User: The target is a nucleotidyltransferase domain-containing protein from a Candidatus Woesearchaeota archaeon.

Target sequence: MVKIHNTKKEIIQLLLSHKNREFTIRNIAQNISIDYKTVHGVMQELIRNNLVHAKKIGQTVLCSINPNEFNEDIFIAELSRRENLLKNKDLSSLYSYFKDIKEPFFILLLFGSYASGKNRKGSDIDLMLITNNENTKEKIKSKIALIPWEIHLTQFNSEEFIAMLKTTEFNVGKEAFYNNIILYGIEDYYRMIQYV

Starting nanobody, numbered sequentially: EVQLVESGGGVVQPGGSLRLSCVASRILSNNTIMAWYRQTPGNQRDWLATILYGNQKVYADSVKGRFTVSRDNAKNTVYLQMNSLRPEDTALYYCRDPNDDYWGQGTLVTVSS

Computed backbone of the complex, before any changes:
């Protein structure tokens, strides 16, 4: 049971970090360093529960995350992705600036190079705030002004973000959708995107 | 001062058209995000349209197909072309960068027969 639960979390973490990529089950097993038979069994459960899309091309099955489906397994994987990010001391310090914000119902995404792990010295930290509340916006901006790093904040309301996801051309909303770590508002994020 | 100035509002009949302008005192570029909003008395401001990085455009469902956002970086101006106007489009119209905290005075559009 512990091995199966850990394997499920690792699969979902991999797929959530690569929402625009398709994998064979063998590719997944190689990426997480877990035996093919164990990964195959867990993948069948994820496909059955509609958390993973599978399509067959000849003899090959290509798998990708269903980016809009949400349950406790997705929530656990998102928490783990955030916890892994916050092992970086600078990002953990940045995260702590926002923990006394009392306004409910905001989504704060880390995206760009820091979310993908491709950051270099001098990279800006890219944050996206999604909120319908001007007070939350003002408080987030106040906190960012105190942070000693270069932060690029982009702000949208939820309708705006949803509209960006529904277009066919690339935009900053899609960039953040495909490549993010959710710092705050995991459940609200998935509630917002469930019908995109 | 460093502000956004909305203009081009007025009185039009239903089915008519108007083009609103938003002149910025700062330099606009394809790296600038600008958005249009409107407000009726007693209500919060509604988002209408945004022009994103690289000139990508997104619209609220209520105005999609009727309104078009565009910009002219040489004139530091963002436009909202409003066609097929309806009485419910009557409002005070605002433009800003979504990241900004301030609002301009707006420009009033009245659609009435």

Expert: All structures and binding effects discussed here come from computation rather than laboratory measurement.

User: The nanobody's L52, in CDR2, rests against the target's F156 and M164. What does L52I do?

Expert: It is predicted to bind far worse, and no reliable pose emerges. Isoleucine is just as hydrophobic but branches nearer the backbone, so shape probably matters here.

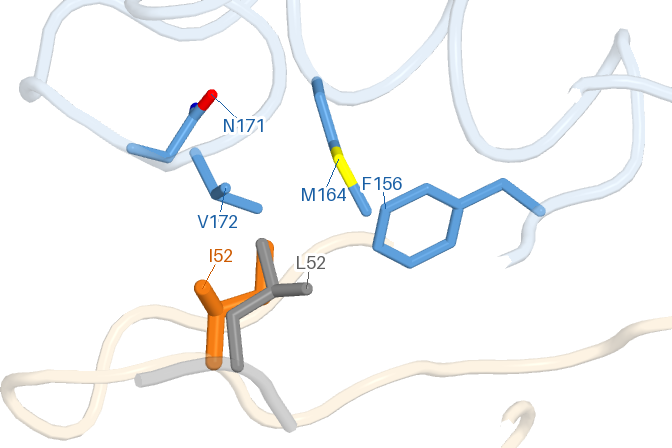
L52I near target F156, M164 and N171, with the old side chain gray, the new one orange and target residues blue. Only one of the repeated predictions is pictured each time, with dashes for its possible hydrogen bonds; only those that persist from model to model count as bonds in the text.

User: In CDR3, D101 forms a salt bridge with the target's K141. What about D101W?

Expert: Predicted binding is essentially unchanged. Tryptophan lies against target E138, and the binder's N99 gains contact with target T154, perhaps offsetting the lost bridge. The baseline keeps D101.

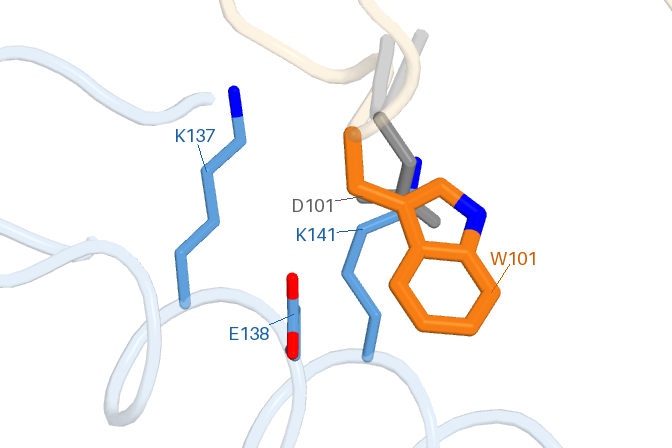
D101W with target K137, E138 and K141.

User: What if L52K replaces the leucine touching target F156 and M164?

Expert: The variant underperforms severely in silico, with no dependable binding mode. Burying a charge against these nonpolar side chains is probably costly.

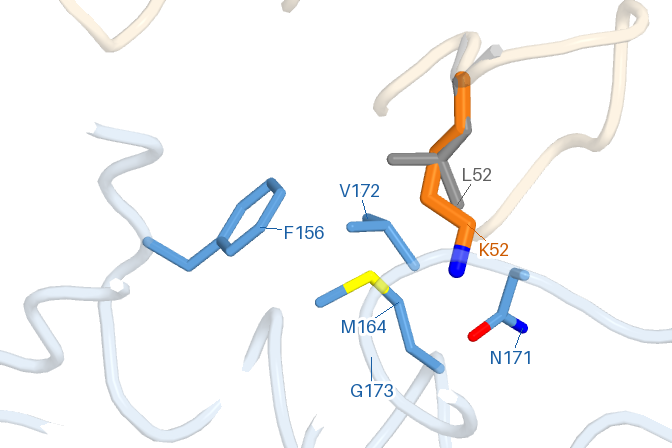
L52K overlaid on the baseline pose, near target F156, M164 and N171.

User: T50, in CDR2, touches the target's E160 and hydrogen-bonds to it. How does T50R fare?

Expert: It is expected to reduce affinity sharply, and the complex cannot be modelled with confidence. Arginine complements glutamate in charge, but may be too long for this space.

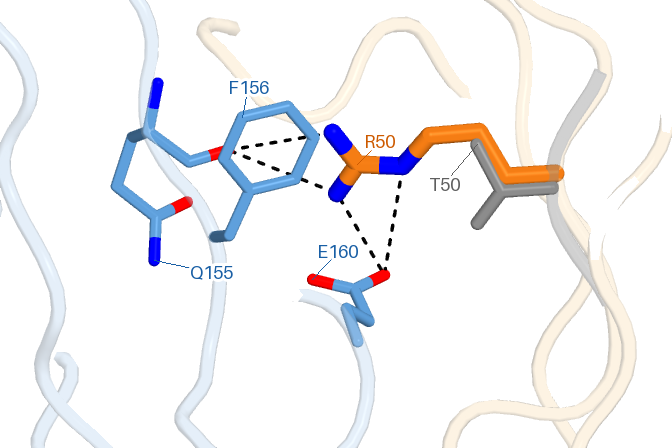
T50R with target Q155, F156 and E160.

User: A35, in CDR1, only grazes target E160. And A35P?

Expert: The predicted effect is negative. Proline still grazes E160, but the binder's I33 and L52 lose target F156, and D101 loses its salt bridge, despite new contacts with target Q155, F170 and N171. Proline may distort the strand supporting these loops.

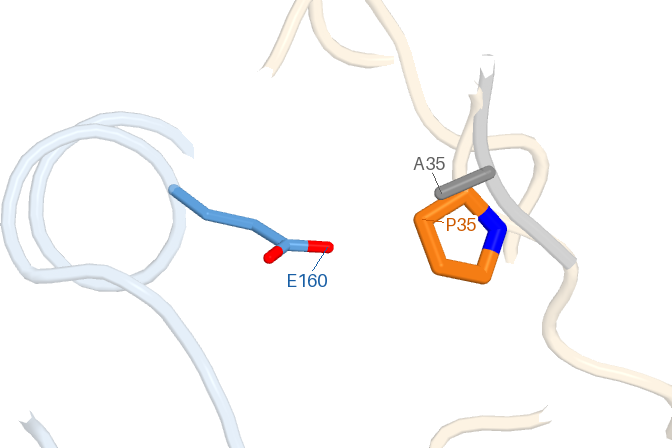
A35P beside target E160.

User: Y53, in CDR2, hydrogen-bonds to target H152 and leans on V172. What happens with Y53L?

Expert: It performs about as well as the baseline in silico and is not kept. Leucine makes no lasting contact, and the binder's I33 loses target F156, suggesting that these contacts contribute little.

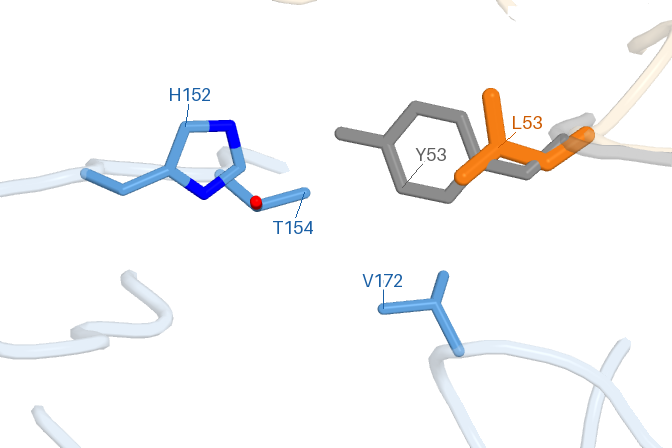
Y53L with target H152, T154 and V172.

User: Would T50K change things, in place of the threonine bonded to target E160?

Expert: It is predicted to impair binding greatly, leaving no credible pose. As with arginine, opposite charge apparently cannot make up for a long side chain.

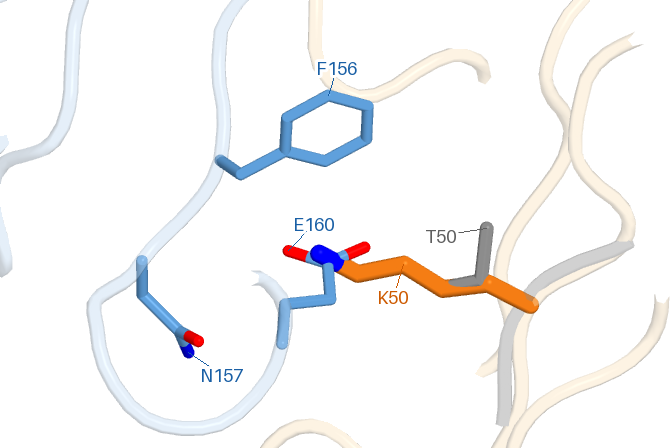
T50K overlaid on the baseline pose, near target F156, N157 and E160.

User: And Y53R, replacing the tyrosine that contacts target H152 and V172?

Expert: This variant is predicted to bind better and becomes the baseline. Arginine keeps the hydrogen bond to H152 and gives up V172. Since leucine loses both without a predicted penalty, the contacts alone don't explain the gain.

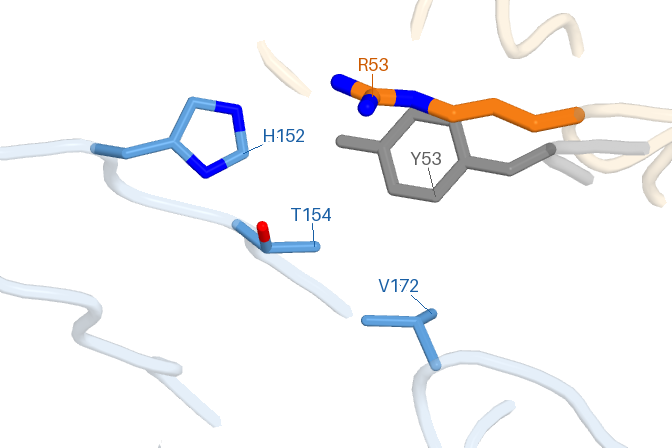
Y53R with target H152, T154 and V172.

User: The backbone of P98, in CDR3, hydrogen-bonds to target K137. What does P98N do?

Expert: It is expected to enhance affinity, so it joins Y53R in the baseline. Asparagine hydrogen-bonds to target E160 and the backbone of Q155, and the binder's Y37 also reaches E160. The binder's R96 loses its bridge to target E134, and N99 loses two hydrogen bonds. Removing proline frees a backbone NH and may let the loop settle differently.

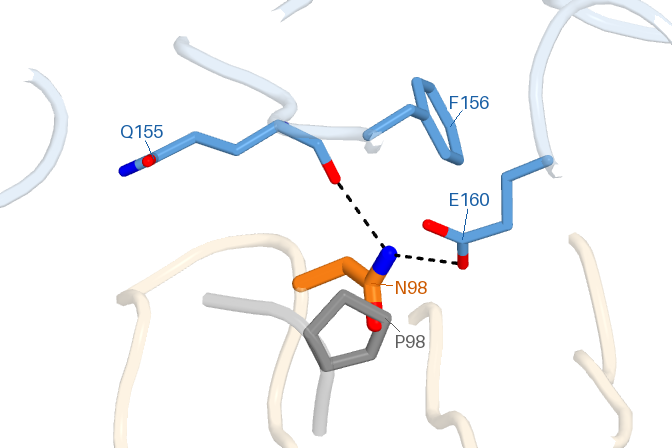
P98N with target Q155, F156 and E160.

User: L52 now touches target F156, M164 and N171. How about L52F?

Expert: It underperforms in silico. Phenylalanine retains F156 and M164 but loses N171, and the binder's Q56 loses hydrogen bonds to target T167 and N171. The ring may nudge CDR2 out of position.

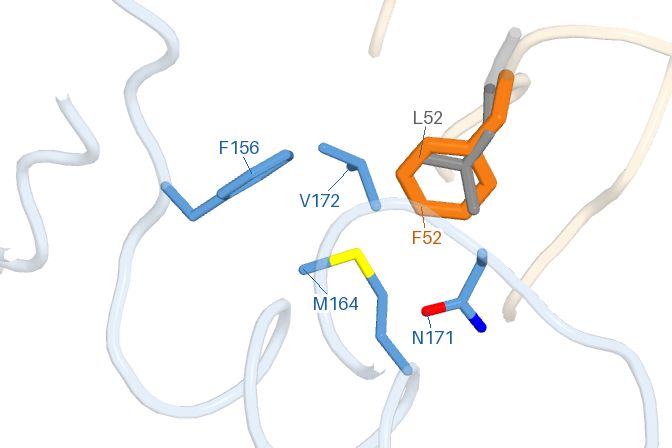
L52F with target F156, M164 and N171.

User: Y102, in CDR3, just brushes target K141. What about Y102W?

Expert: The predicted effect is neutral, and the baseline stands. The larger ring does lie against K141, but this seemingly peripheral contact adds little.

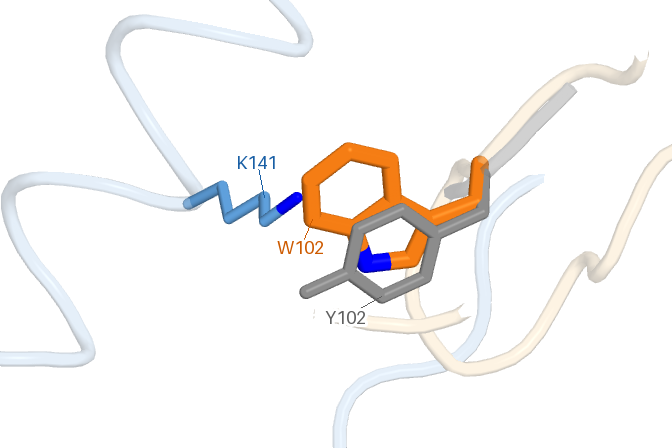
Y102W beside target K141.

User: R96, in CDR3, forms a salt bridge with target E160 and touches the similarly charged K137. What comes of R96T?

Expert: The substitution is predicted to impair binding. Threonine has no persistent partner, and the binder's N98 loses its backbone-to-backbone bond with target Q155, while D101 loses contact with that residue. Arginine's reach and charge probably help position CDR3.

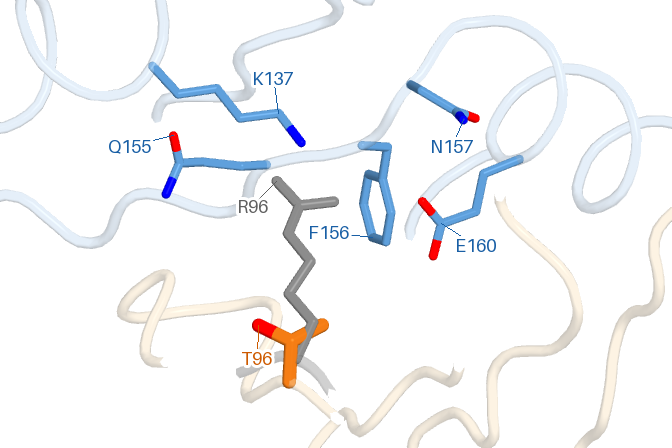
R96T with target K137, Q155 and E160.

User: N98 hydrogen-bonds to target Q155 and E160. How does N98V compare?

Expert: It outperforms the baseline in silico and is carried forward. Valine trades those bonds for packing against target F156. The binder's R96 gains a bond to the Q155 backbone, and D61's backbone bonds to target E159, while some CDR3 contacts with target K137, K141 and Q155 disappear. Covering the aromatic ring may be worth more than asparagine's polar bonds.

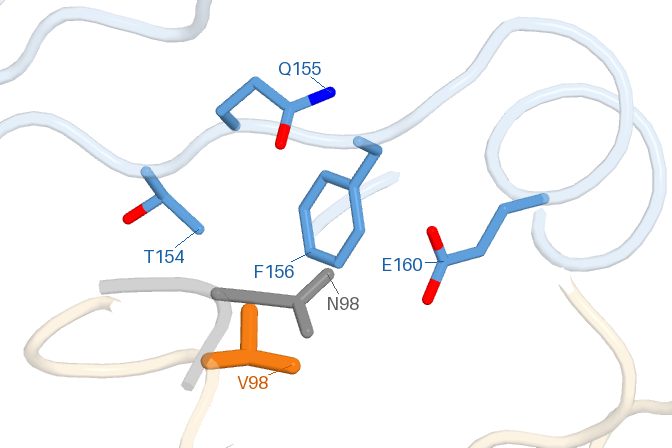
N98V with target Q155, F156 and E160.

User: T50 still hydrogen-bonds to target E160. What does T50I do?

Expert: The predicted effect is strongly negative. Isoleucine meets target F156 but cannot bond to E160. The binder's W47 also loses its E160 bond, and Q56 and V58 lose contacts with target F170 and M164, respectively. A new bridge from binder R96 to E160 doesn't compensate. Position 50 seems to need a small polar group.

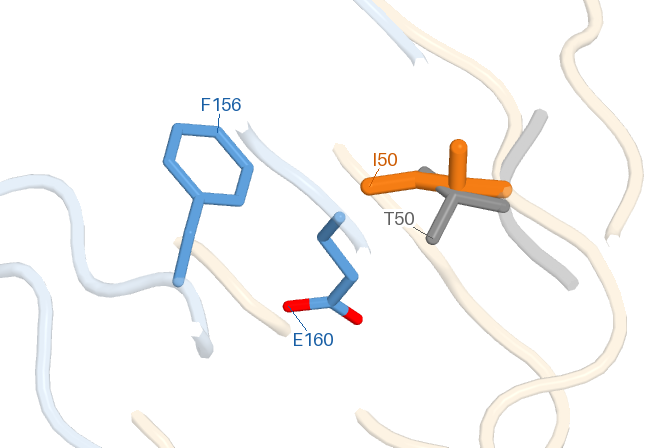
T50I with target F156 and E160.

User: With V98 present, L52 touches target M164 and N171. How does L52F fare in this setting?

Expert: Here it is predicted to bind much worse. Phenylalanine contacts target F156 and M164 but loses N171, while the binder's Q56 picks up target E169. With V98 also against F156, there may be less room for a ring.

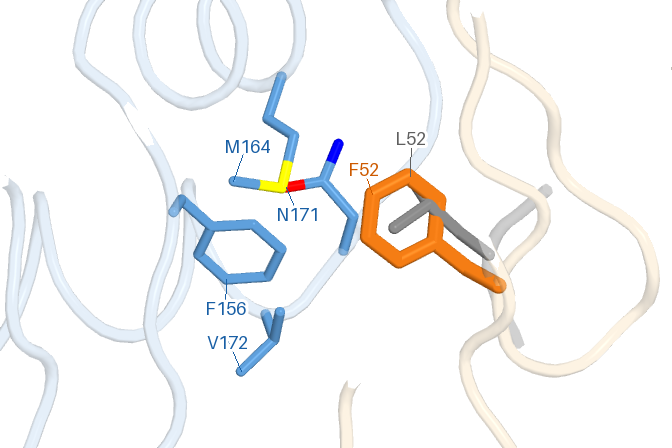
L52F with target F156, M164 and N171.

User: And T50R on this baseline, replacing the threonine bonded to target E160?

Expert: A large drop in affinity is again expected, with no trustworthy pose. The CDR3 change apparently leaves this site unable to accommodate arginine.

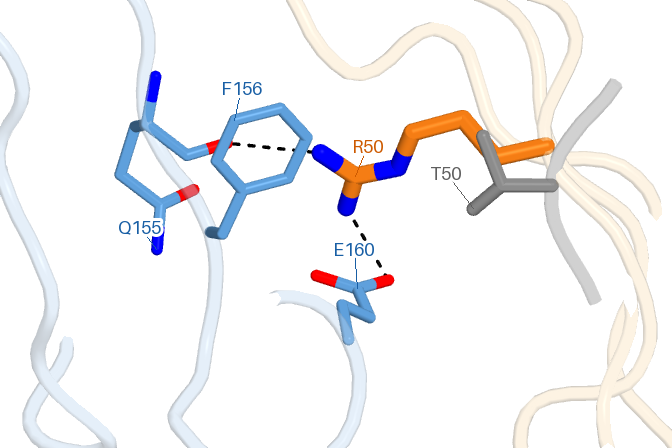
T50R with target Q155, F156 and E160.

User: What about L52Y, at the leucine contacting target M164 and N171?

Expert: It underperforms badly in silico and yields no convincing complex. Tyrosine adds a hydroxyl to an already bulky ring, and probably fits the space poorly.

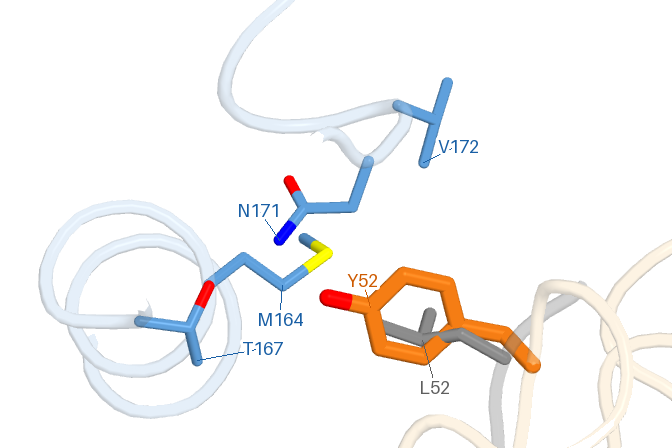
L52Y overlaid on the baseline pose, near target M164, T167 and N171.

User: Y59, in CDR2, makes only glancing contact with target A163. Does Y59F matter?

Expert: Predicted binding hardly moves, so Y59 stays. Phenylalanine makes the same faint contact, suggesting the hydroxyl does little at the interface.

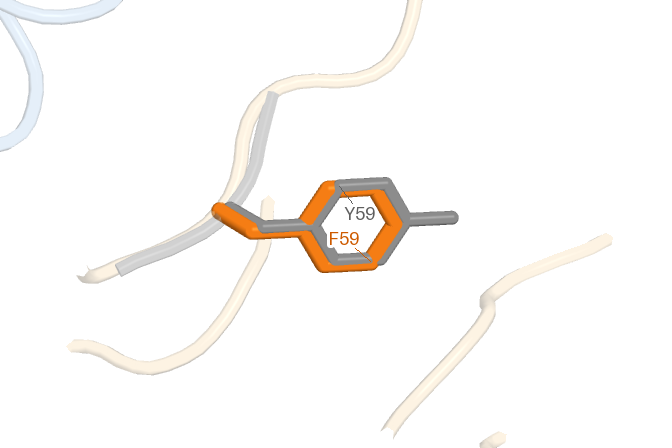
Close-up of Y59F, with no target residue near enough to be drawn.

User: Which design is best overall?

Expert: The one carrying Y53R and P98V, the latter reached through asparagine. It is predicted to bind far better than the starting nanobody, with a confidently modelled interface.

Final sequence: EVQLVESGGGVVQPGGSLRLSCVASRILSNNTIMAWYRQTPGNQRDWLATILRGNQKVYADSVKGRFTVSRDNAKNTVYLQMNSLRPEDTALYYCRDVNDDYWGQGTLVTVSS

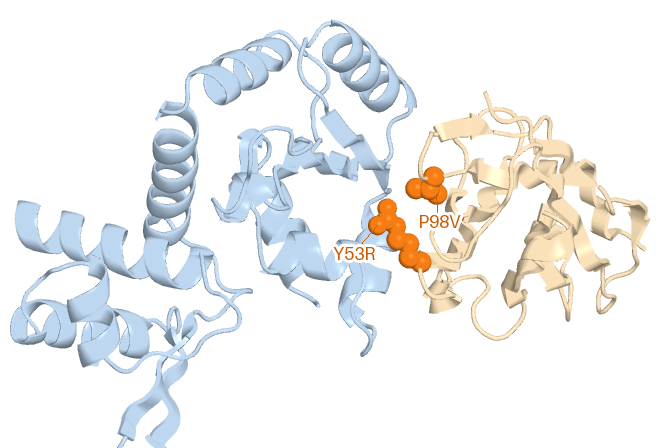
The final complex, with the target pale blue, the binder pale orange and side chains that differ from the start as orange spheres.

User: What does this target want from a binder?

Expert: The predictions favor a close fit around the target's F156, E160 and M164. On the binder, that means small, polar T50 bonding to E160, leucine at 52 against M164 and N171, and compact, nonpolar V98 on F156. They also favor arginine at 96, which reaches target Q155, and at 53, although R53 has no clear contact in the final model.

Around these, the binder's W47 covers target N157, E159, E160 and A163, V58 meets A163 and M164, and Q56 hydrogen-bonds to T167, N171 and the F170 backbone. Framework residues Q44 and R45 engage target E134. These positions are not varied, so their preferences remain open. The binder's D101 pairs with target K137 and K141, though tryptophan there is tolerated in the starting design, and conservative aromatic swaps at 59 and 102 make little difference.

The predictions argue against long, charged or purely hydrophobic replacements at 50, against isoleucine, lysine or aromatic rings at 52, against proline at 35 or 98, and against shortening R96 to threonine.